# Fitting a minibinder to a PIN domain

How do you cover a greasy surface without stranding the charges around it? Our target, a PIN domain protein from Campylobacter rectus, offers a largely helical site where phenylalanines and isoleucines lie among lysines, aspartates and glutamates. Burying hydrocarbon generally pays, but burying a charge without a partner costs energy.

The target sequence: MKKVYIDANIFIDFLDEQRAMNDINLHEKAVSLFKNLISKNIKIITSEDIITTAIYALRQNKKALKILADFLSEIKNLSDFAVVPFGYETITNAAEFYIMNGGDFEDILQYFCAMQNDCRVIYSNDKNFPEIDIPIKRTNPNLNDFSPKNA

The starting binder, 69 residues long: SEEDKEARRALDELREEVKAAKKKGEFTPELIERMKEVWELVNPVDQDKLTPEQRVARFEFFMIILIFQ

This is the structural model for those sequences.
């Protein structure tokens, strides 16, 4: 079964009905992405640590926090979704990469989490998300995808 | 399939009913019973063998429940 990784910000876009950038309804884009992935029998991976990120980002939006709580309570019944831990190997690889290359450590953790879980694609609207061996696709049409040379 | 088309129509109708009920701030017993009926339609007993289309329908039902809240 093919797997894709969803970064923290796209997960927040799904949770927050008001998520927009300029004239782009990022919430609608995230919902449409999830429906398309499910229709293609593709498993949607995200990490447990982005739950803390989502709670902080949504701390002033009680409706979105309620949606998060409901989603987490129903995750077992949503077989197309998995929330996975980073784990020691992911953390170790991310730390080594960060020491050598710098960047945003949380994004680097997410990259290696995607790699550890055999994700074929990462979905992120962060222009600075690590561009290494996994293709990066966007839900924001104004951003360019990343295709690695070996893809 | 005719079952997938029936589920799609039921979800579309339910979505509009829930939106209207939320505007009024009032959910009738009739609407709650219809929500239960649509759930039965999109959640067949053999959950281990759901098709991608059935899983999308279940996800859409979940999104309608979120409107309810």
């Amino acid at each position: 079964m093919k797997k894709v990784y969803i970064d923290a910000n796209i997960f927040i876009d799904f949770l927050d009905e008001q998520r927009a950038m300029n004239d782009i309804n990022l919430h609608e884009k995230a919902v449409s992405l999830f429906k398309n992935l499910i229709s293609k029998n593709i498993k949607i991976i995200t990490s447990e640590d982005i739950i803390t990120t989502a709670i902080y980002a949504l701390r002033q939006n009680k409706k979105a926090l309620k949606i998060l709580a409901d989603f987490l309570s129903e995750i077992k019944n949503l077989s197309d979704f998995a929330v996975v831990p980073f784990g020691y190997e992911t953390i170790t690889n991310a730390a080594e990469f960060y020491i050598m290359n710098g960047g945003d450590f949380e994004d680097i953790l997410q990259y290696f989490c995607a790699m550890q879980n055999d994700c074929r694609v990462i979905y992120s609207n962060d222009k600075n998300f690590p561009e290494i061996d996994i293709p990066i696709k966007r839900t924001n049409p104004n951003l360019n995808d990343f295709s690695p040379k070996n893809a | 399939s005719e079952e997938d088309k029936e589920a799609r129509r039921a979800l579309d109708e339910l979505r509009e009913e829930v939106k209207a009920a939320k505007k009024k701030g009032e959910f009738t017993p009739e609407l709650i019973e219809r929500m239960k009926e649509v759930w039965e339609l999109v959640n067949p007993v053999d959950q281990d063998k759901l098709t991608p289309e059935q899983r999308v329908a279940r996800f859409e039902f979940f999104m309608i429940i979120l409107i309810f809240q």

All structures and binding outcomes here are computed predictions, and none comes from a laboratory measurement. Each variant applies script-chosen binder mutations to the best design so far.

## 1. Positions 52, 55 and 59

Q: Does changing proline 52 to asparagine, arginine 55 to alanine and phenylalanine 59 to leucine outperform the starting design?

A: No, it is predicted to underperform, so we keep the original. There, on helix 3, Pro52 rests against target Ser39, Arg55 bonds with target Asn41 and Asp80, and Phe59 nestles among target Phe14, Phe34, Lys35, Ile38 and Phe81. The variant cannot be placed reliably. Lost polar bonds and a smaller hydrophobic anchor are both plausible causes.

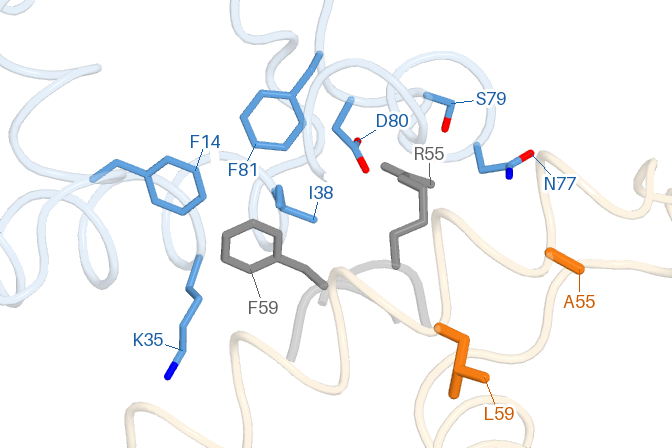
Phenylalanine 59 to leucine and arginine 55 to alanine are overlaid on the earlier pose, with old side chains gray, new ones orange, and target residues including Phe14, Ile38 and Asp80 blue. The close-ups each come from a single predicted structure, whose polar contacts are dashed; only those that persist from model to model count as bonds in the text.

## 2. Positions 17 and 63

Q: Would ordering glutamate 17 to leucine with methionine 63 to valine give us a better binder?

A: Yes, a better binder is predicted, and both mutations carry forward. Position 17, on helix 1, has no stable target contact either way. Position 63, on helix 3, trades target Phe14 for Val31. Valine may fit this hydrophobic spot more neatly, but we cannot divide the credit.

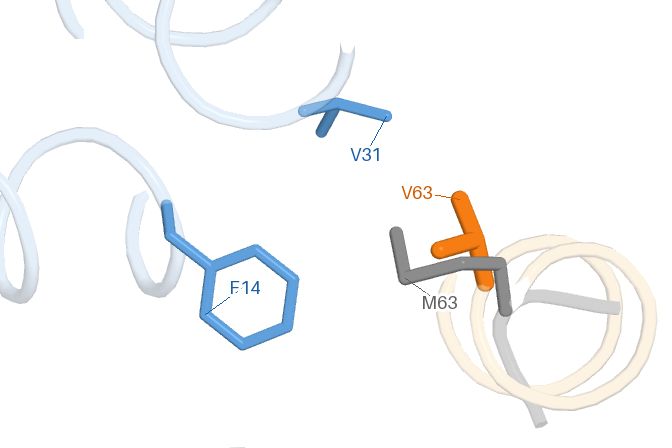
Methionine 63 to valine appears beside target Phe14 and Val31.

## 3. Positions 39, 60 and 67

Q: Would tryptophan 39 to histidine, glutamate 60 to aspartate and isoleucine 67 to glutamine be a step backward?

A: No, the prediction is more like standing still, and none is kept. Position 39 stays without a lasting contact, Asp60 preserves the salt bridge to target Lys35, and Gln67 hydrogen-bonds to target His27. Binder Gln69 loses its bond to target Asp70, perhaps offsetting that gain.

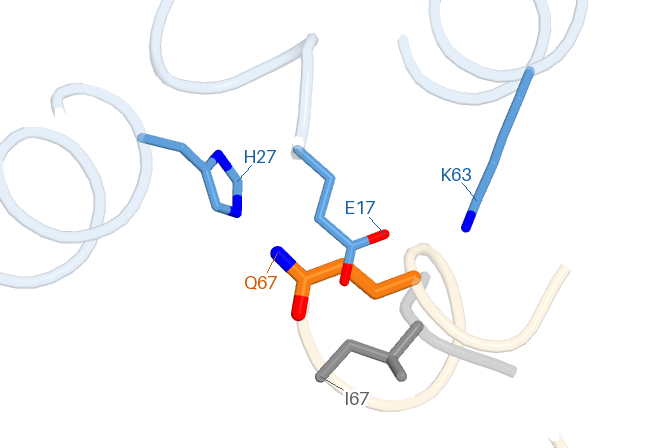
Isoleucine 67 to glutamine appears with target Glu17, His27 and Lys63.

## 4. Position 67

Q: Does isoleucine 67 to glutamine alone outperform the best design so far?

A: No, they are predicted to perform alike, so isoleucine stays. It only grazes target Glu17 and Lys63, whereas glutamine lies against Glu17, hydrogen-bonds to target His27 and uses its backbone to bond with Lys63. Again, binder Gln69 releases target Asp70, so the exchange may be even.

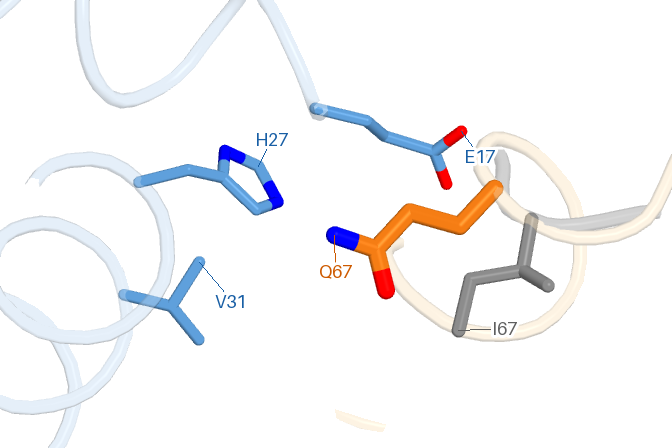
Isoleucine 67 to glutamine appears with target Glu17, His27 and Val31.

## 5. Position 61

Q: Would ordering phenylalanine 61 to methionine give us a better binder?

A: Yes, modelled binding improves, and Met61 stays. Neither side chain at this helix 3 position holds a target contact, so the effect is presumably indirect. Elsewhere, binder Trp39 now meets target Glu74 and binder Gln47 meets target Ser79, suggesting that the binder's helices settle differently.

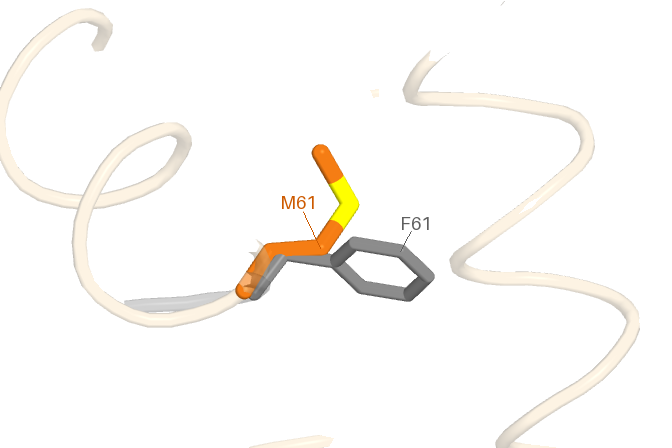
Phenylalanine 61 to methionine is shown with no target residue close enough to draw.

## 6. Position 55

Q: Would arginine 55 to asparagine be a step backward?

A: Yes, predicted binding worsens sharply, and we keep arginine. It offers a hydrogen bond to target Asn41 and a salt bridge to target Asp80, and without it no dependable pose emerges. Asparagine probably lacks the reach, the charge or both. This single mutation shows that the position matters in its own right.

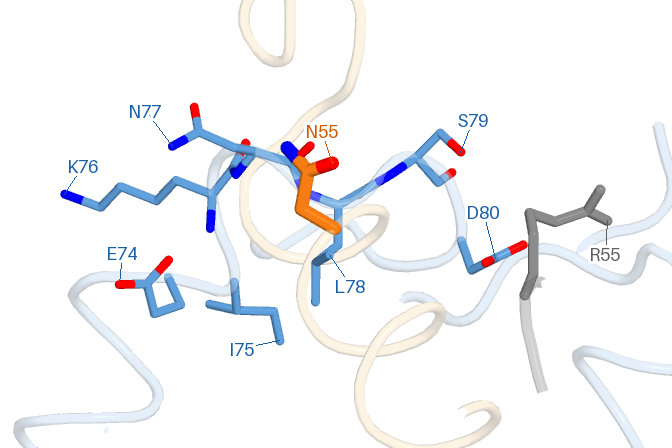
Arginine 55 to asparagine is overlaid on the earlier pose near target Asn77, Ser79 and Asp80.

## 7. Positions 39, 52 and 66

Q: Does changing tryptophan 39 to histidine, proline 52 to lysine and leucine 66 to valine outperform the best design so far?

A: No, it is predicted to underperform badly and is dropped. His39 hydrogen-bonds to target Glu74, which tryptophan leans against. Lys52 still touches target Ser39, and Val66 still touches target Ile67 and Asp70. These contacts do not explain the loss, though proline's rigidity or leucine's greater liking for helices may matter.

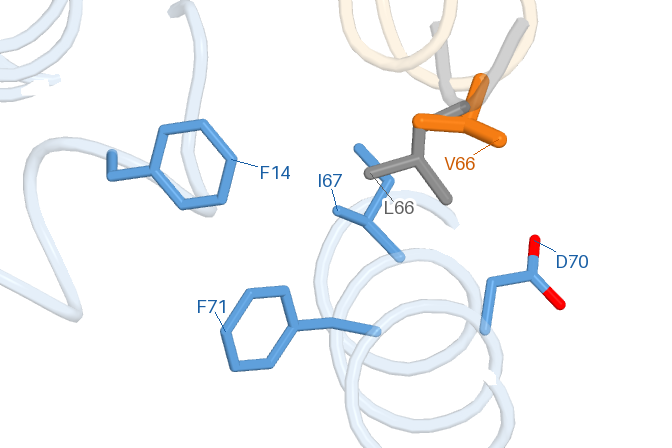
Leucine 66 to valine appears among target Phe14, Ile67, Asp70 and Phe71.

## 8. Positions 62 and 66

Q: Would ordering phenylalanine 62 to histidine with leucine 66 to histidine give us a better binder?

A: No, a worse binder is expected, and neither is kept. Position 62 retains target Glu74 and Leu78 but loses Phe71, while position 66 leaves target Ile67 and Asp70 for Glu74. Polar rings probably cover this hydrophobic stretch poorly.

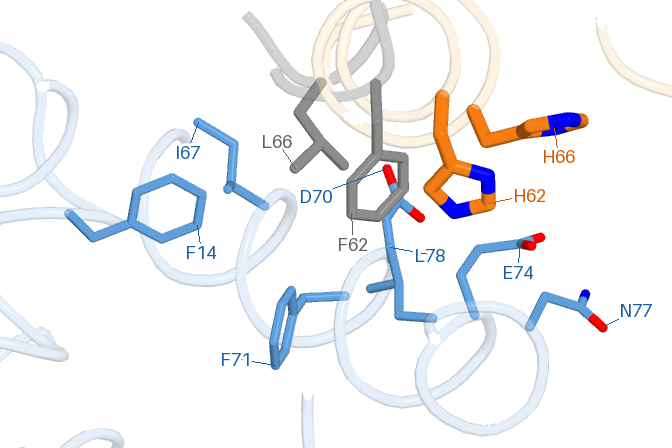
Phenylalanine 62 to histidine and leucine 66 to histidine appear near target Ile67, Phe71, Glu74 and Leu78.

## 9. Positions 52, 58 and 60

Q: Would changing proline 52, arginine 58 and glutamate 60 all to tyrosine be a step backward?

A: Yes, computed binding worsens greatly, so we discard the variant. Beforehand, Pro52 touches target Ser39, Arg58 skims target Ser79 and Asp80, and Glu60 pairs with target Lys35. Tyrosine cannot form that salt bridge, and the rings may crowd the interface, but the new pose is too uncertain to tell.

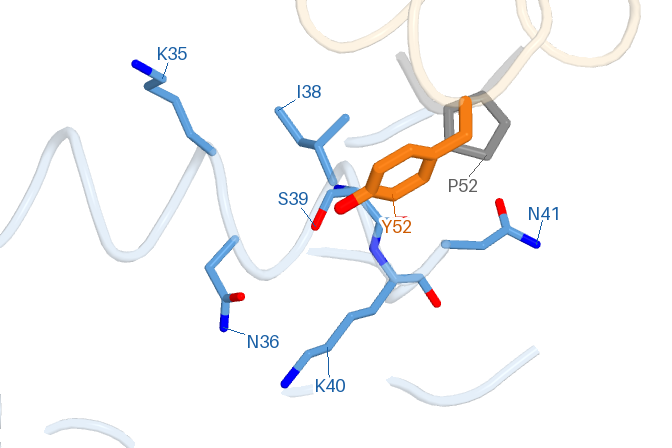
Proline 52 to tyrosine is overlaid on the earlier pose near target Ile38, Ser39 and Lys40.

## 10. Positions 14, 43 and 47

Q: Does changing leucine 14 to methionine, asparagine 43 to histidine and glutamine 47 to arginine outperform the best design so far?

A: Yes, it is predicted to outperform, and all three carry forward. Position 14 has no persistent target contact before or after. On helix 2, His43 settles against target Asn77, which asparagine only brushes. In the following loop, position 47 leaves target Ser79 for Met1, Asn41 and Lys43, hydrogen-bonding to Asn41. Binder Arg55 exchanges its bonds to target Asn41 and Asp80 for one to the backbone of target Ile38. Broader coverage of the site's edge may explain the joint gain.

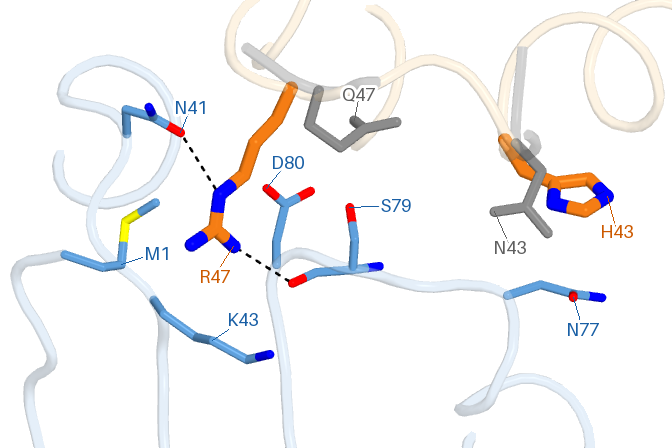
Glutamine 47 to arginine and asparagine 43 to histidine appear near target Met1, Asn41, Lys43 and Asn77, with the old binder overlaid on the new pose.

## 11. Positions 47 and 69

Q: Would ordering arginine 47 to lysine with glutamine 69 to isoleucine give us a better binder?

A: No, a much worse binder is predicted, and we keep neither. Lys47 retains the bond to target Asn41 and touches Asp80, but loses target Met1 and Lys43. At the binder's tip, position 69 swaps its hydrogen bond to target Asp70 for one from its backbone to target Lys66. Arginine's broad, flat end may pack better than lysine's, although either mutation could be responsible.

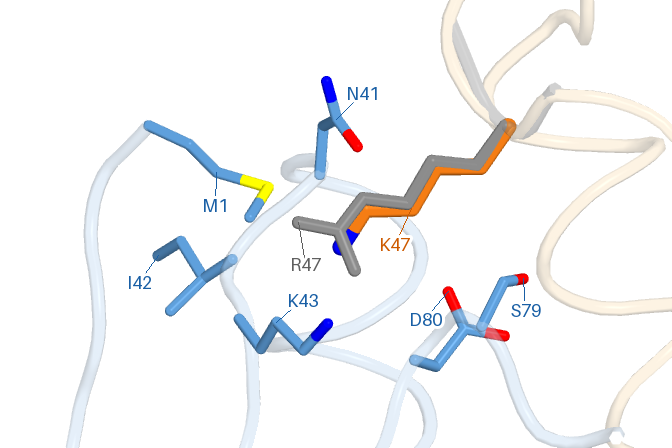
Arginine 47 to lysine appears with target Met1, Asn41, Lys43 and Asp80.

## 12. Positions 52 and 62

Q: Would proline 52 to histidine with phenylalanine 62 to tyrosine be a step backward?

A: Yes, modelled binding falls steeply, and both are dropped. Position 52 still meets target Ser39, and position 62 still meets target Phe71, Glu74 and Leu78, so their contacts offer no explanation. Burying tyrosine's hydroxyl could be costly, as could losing proline near the start of helix 3.

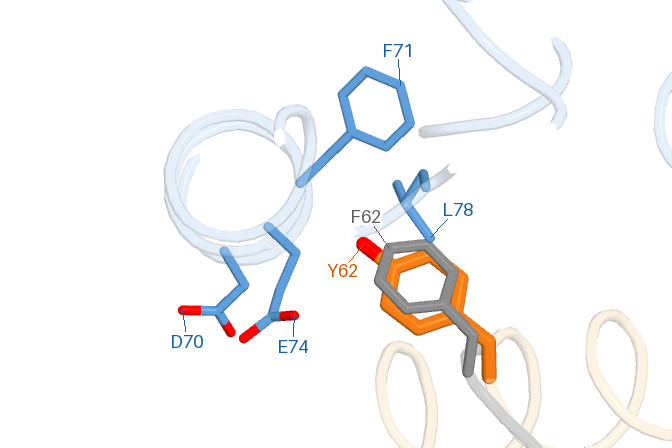
Phenylalanine 62 to tyrosine appears with target Asp70, Phe71, Glu74 and Leu78.

## 13. Positions 59 and 66

Q: Does phenylalanine 59 to valine with leucine 66 to methionine outperform the best design so far?

A: No, it is predicted to underperform by a wide margin and is set aside. Phe59 sits in the target's cluster of Phe14, Phe34, Ile38 and Phe81, while Leu66 covers target Ile67, Asp70 and Phe71. The variant has no trustworthy pose. Valine may underfill the cluster, as leucine may in variant 1, but neither is tested alone.

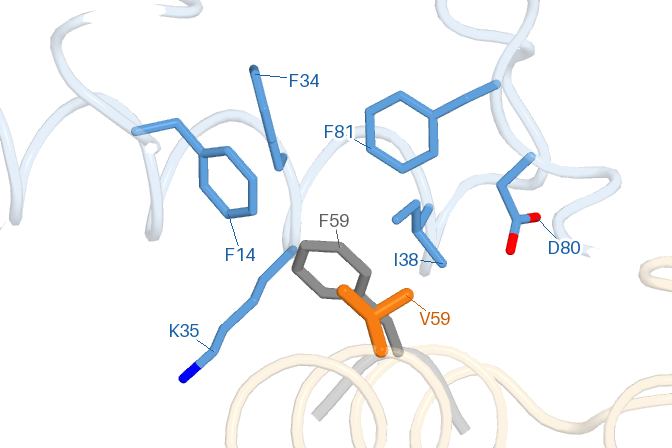
Phenylalanine 59 to valine is overlaid on the earlier pose among target Phe14, Phe34, Ile38 and Phe81.

## 14. Position 34

Q: Would ordering arginine 34 to lysine give us a better binder?

A: No, a far worse binder is expected, so arginine stays. This helix 2 residue has no regular target contact, and lysine preserves its charge, yet the complex becomes uncertain. The contacts cannot account for this.

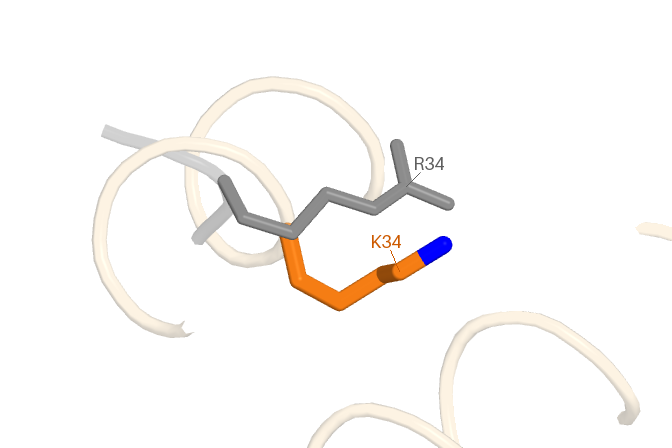
Arginine 34 to lysine is overlaid on the earlier pose, with no target residue close enough to draw.

## 15. Position 43

Q: Would histidine 43 to tyrosine be a step backward?

A: Yes, predicted binding worsens severely, and histidine remains. Either ring touches target Asn77, but with tyrosine the binder shifts. Its Trp39 leaves Asn77, and its Arg55 loses the bond to the backbone of target Ile38. The larger ring may lever the binder out of position.

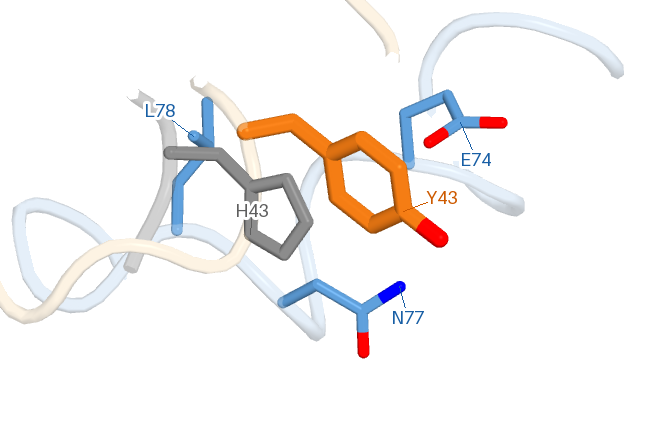
Histidine 43 to tyrosine appears with target Glu74, Asn77 and Leu78.

## 16. Position 67

Q: Does isoleucine 67 to glutamine, in the present background, outperform the best design so far?

A: Yes, it is predicted to outperform, and we keep it. Isoleucine scarcely reaches target Lys63 and Ile67. Glutamine lies against target Glu17 and hydrogen-bonds to it, while its backbone bonds to Lys63. Binder Trp39 also gains a hydrogen bond to target Glu74, and binder Arg47 a salt bridge to target Asp80. Unlike in variants 3 and 4, glutamine bonds to Glu17 instead of His27, and binder Gln69 keeps hold of target Asp70. The intervening mutations apparently change what this one is worth.

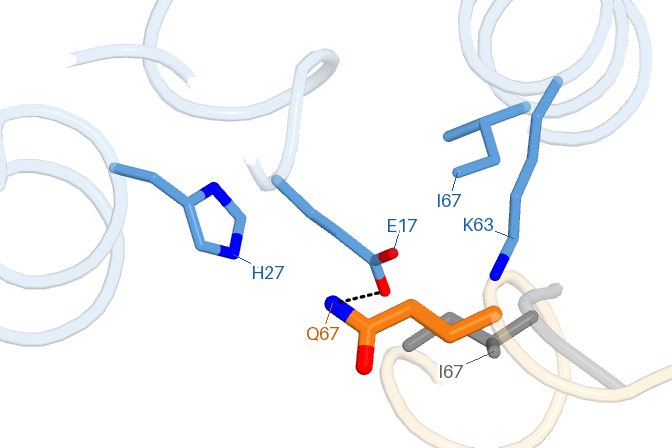
Isoleucine 67 to glutamine appears with target Glu17, His27, Lys63 and Ile67.

## What this target asks of a binder

The best design overall: SEEDKEARRALDEMRELVKAAKKKGEFTPELIERMKEVWELVHPVDRDKLTPEQRVARFEMFVIILQFQ

It is predicted to bind far better than the starting design, and its new residues are Met14, Leu17, His43, Arg47, Met61, Val63 and Gln67.

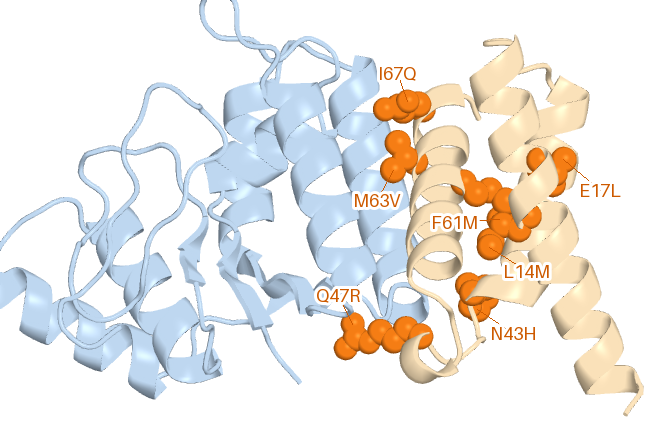
The whole final complex shows the target in pale blue and the binder in pale orange, with side chains that differ from the start as orange spheres.

The predictions favor a hydrophobic face on binder helix 3: Phe59 in the target's aromatic cluster, Phe62 against target Phe71 and Leu78, Val63 by target Phe14, and Leu66 over target Ile67.

Around that face, they favor polar side chains with partners. Long arginines at binder positions 47 and 55 reach target Asn41, Asp80 and nearby backbone. An acid at position 60 pairs with target Lys35, while binder Gln69 and, in a suitable background, Gln67 bond to target Asp70 and Glu17 respectively. From helix 2, Trp39 and the compact His43 meet target Glu74 and Asn77.

The clearest predicted warnings are against asparagine at binder position 55, tyrosine at 43 and, unexplained, lysine at 34. Shrinking Phe59, making Phe62 or Leu66 more polar, and replacing Pro52, Arg47 or Gln69 also look unfavorable, though that evidence comes only from combined mutations.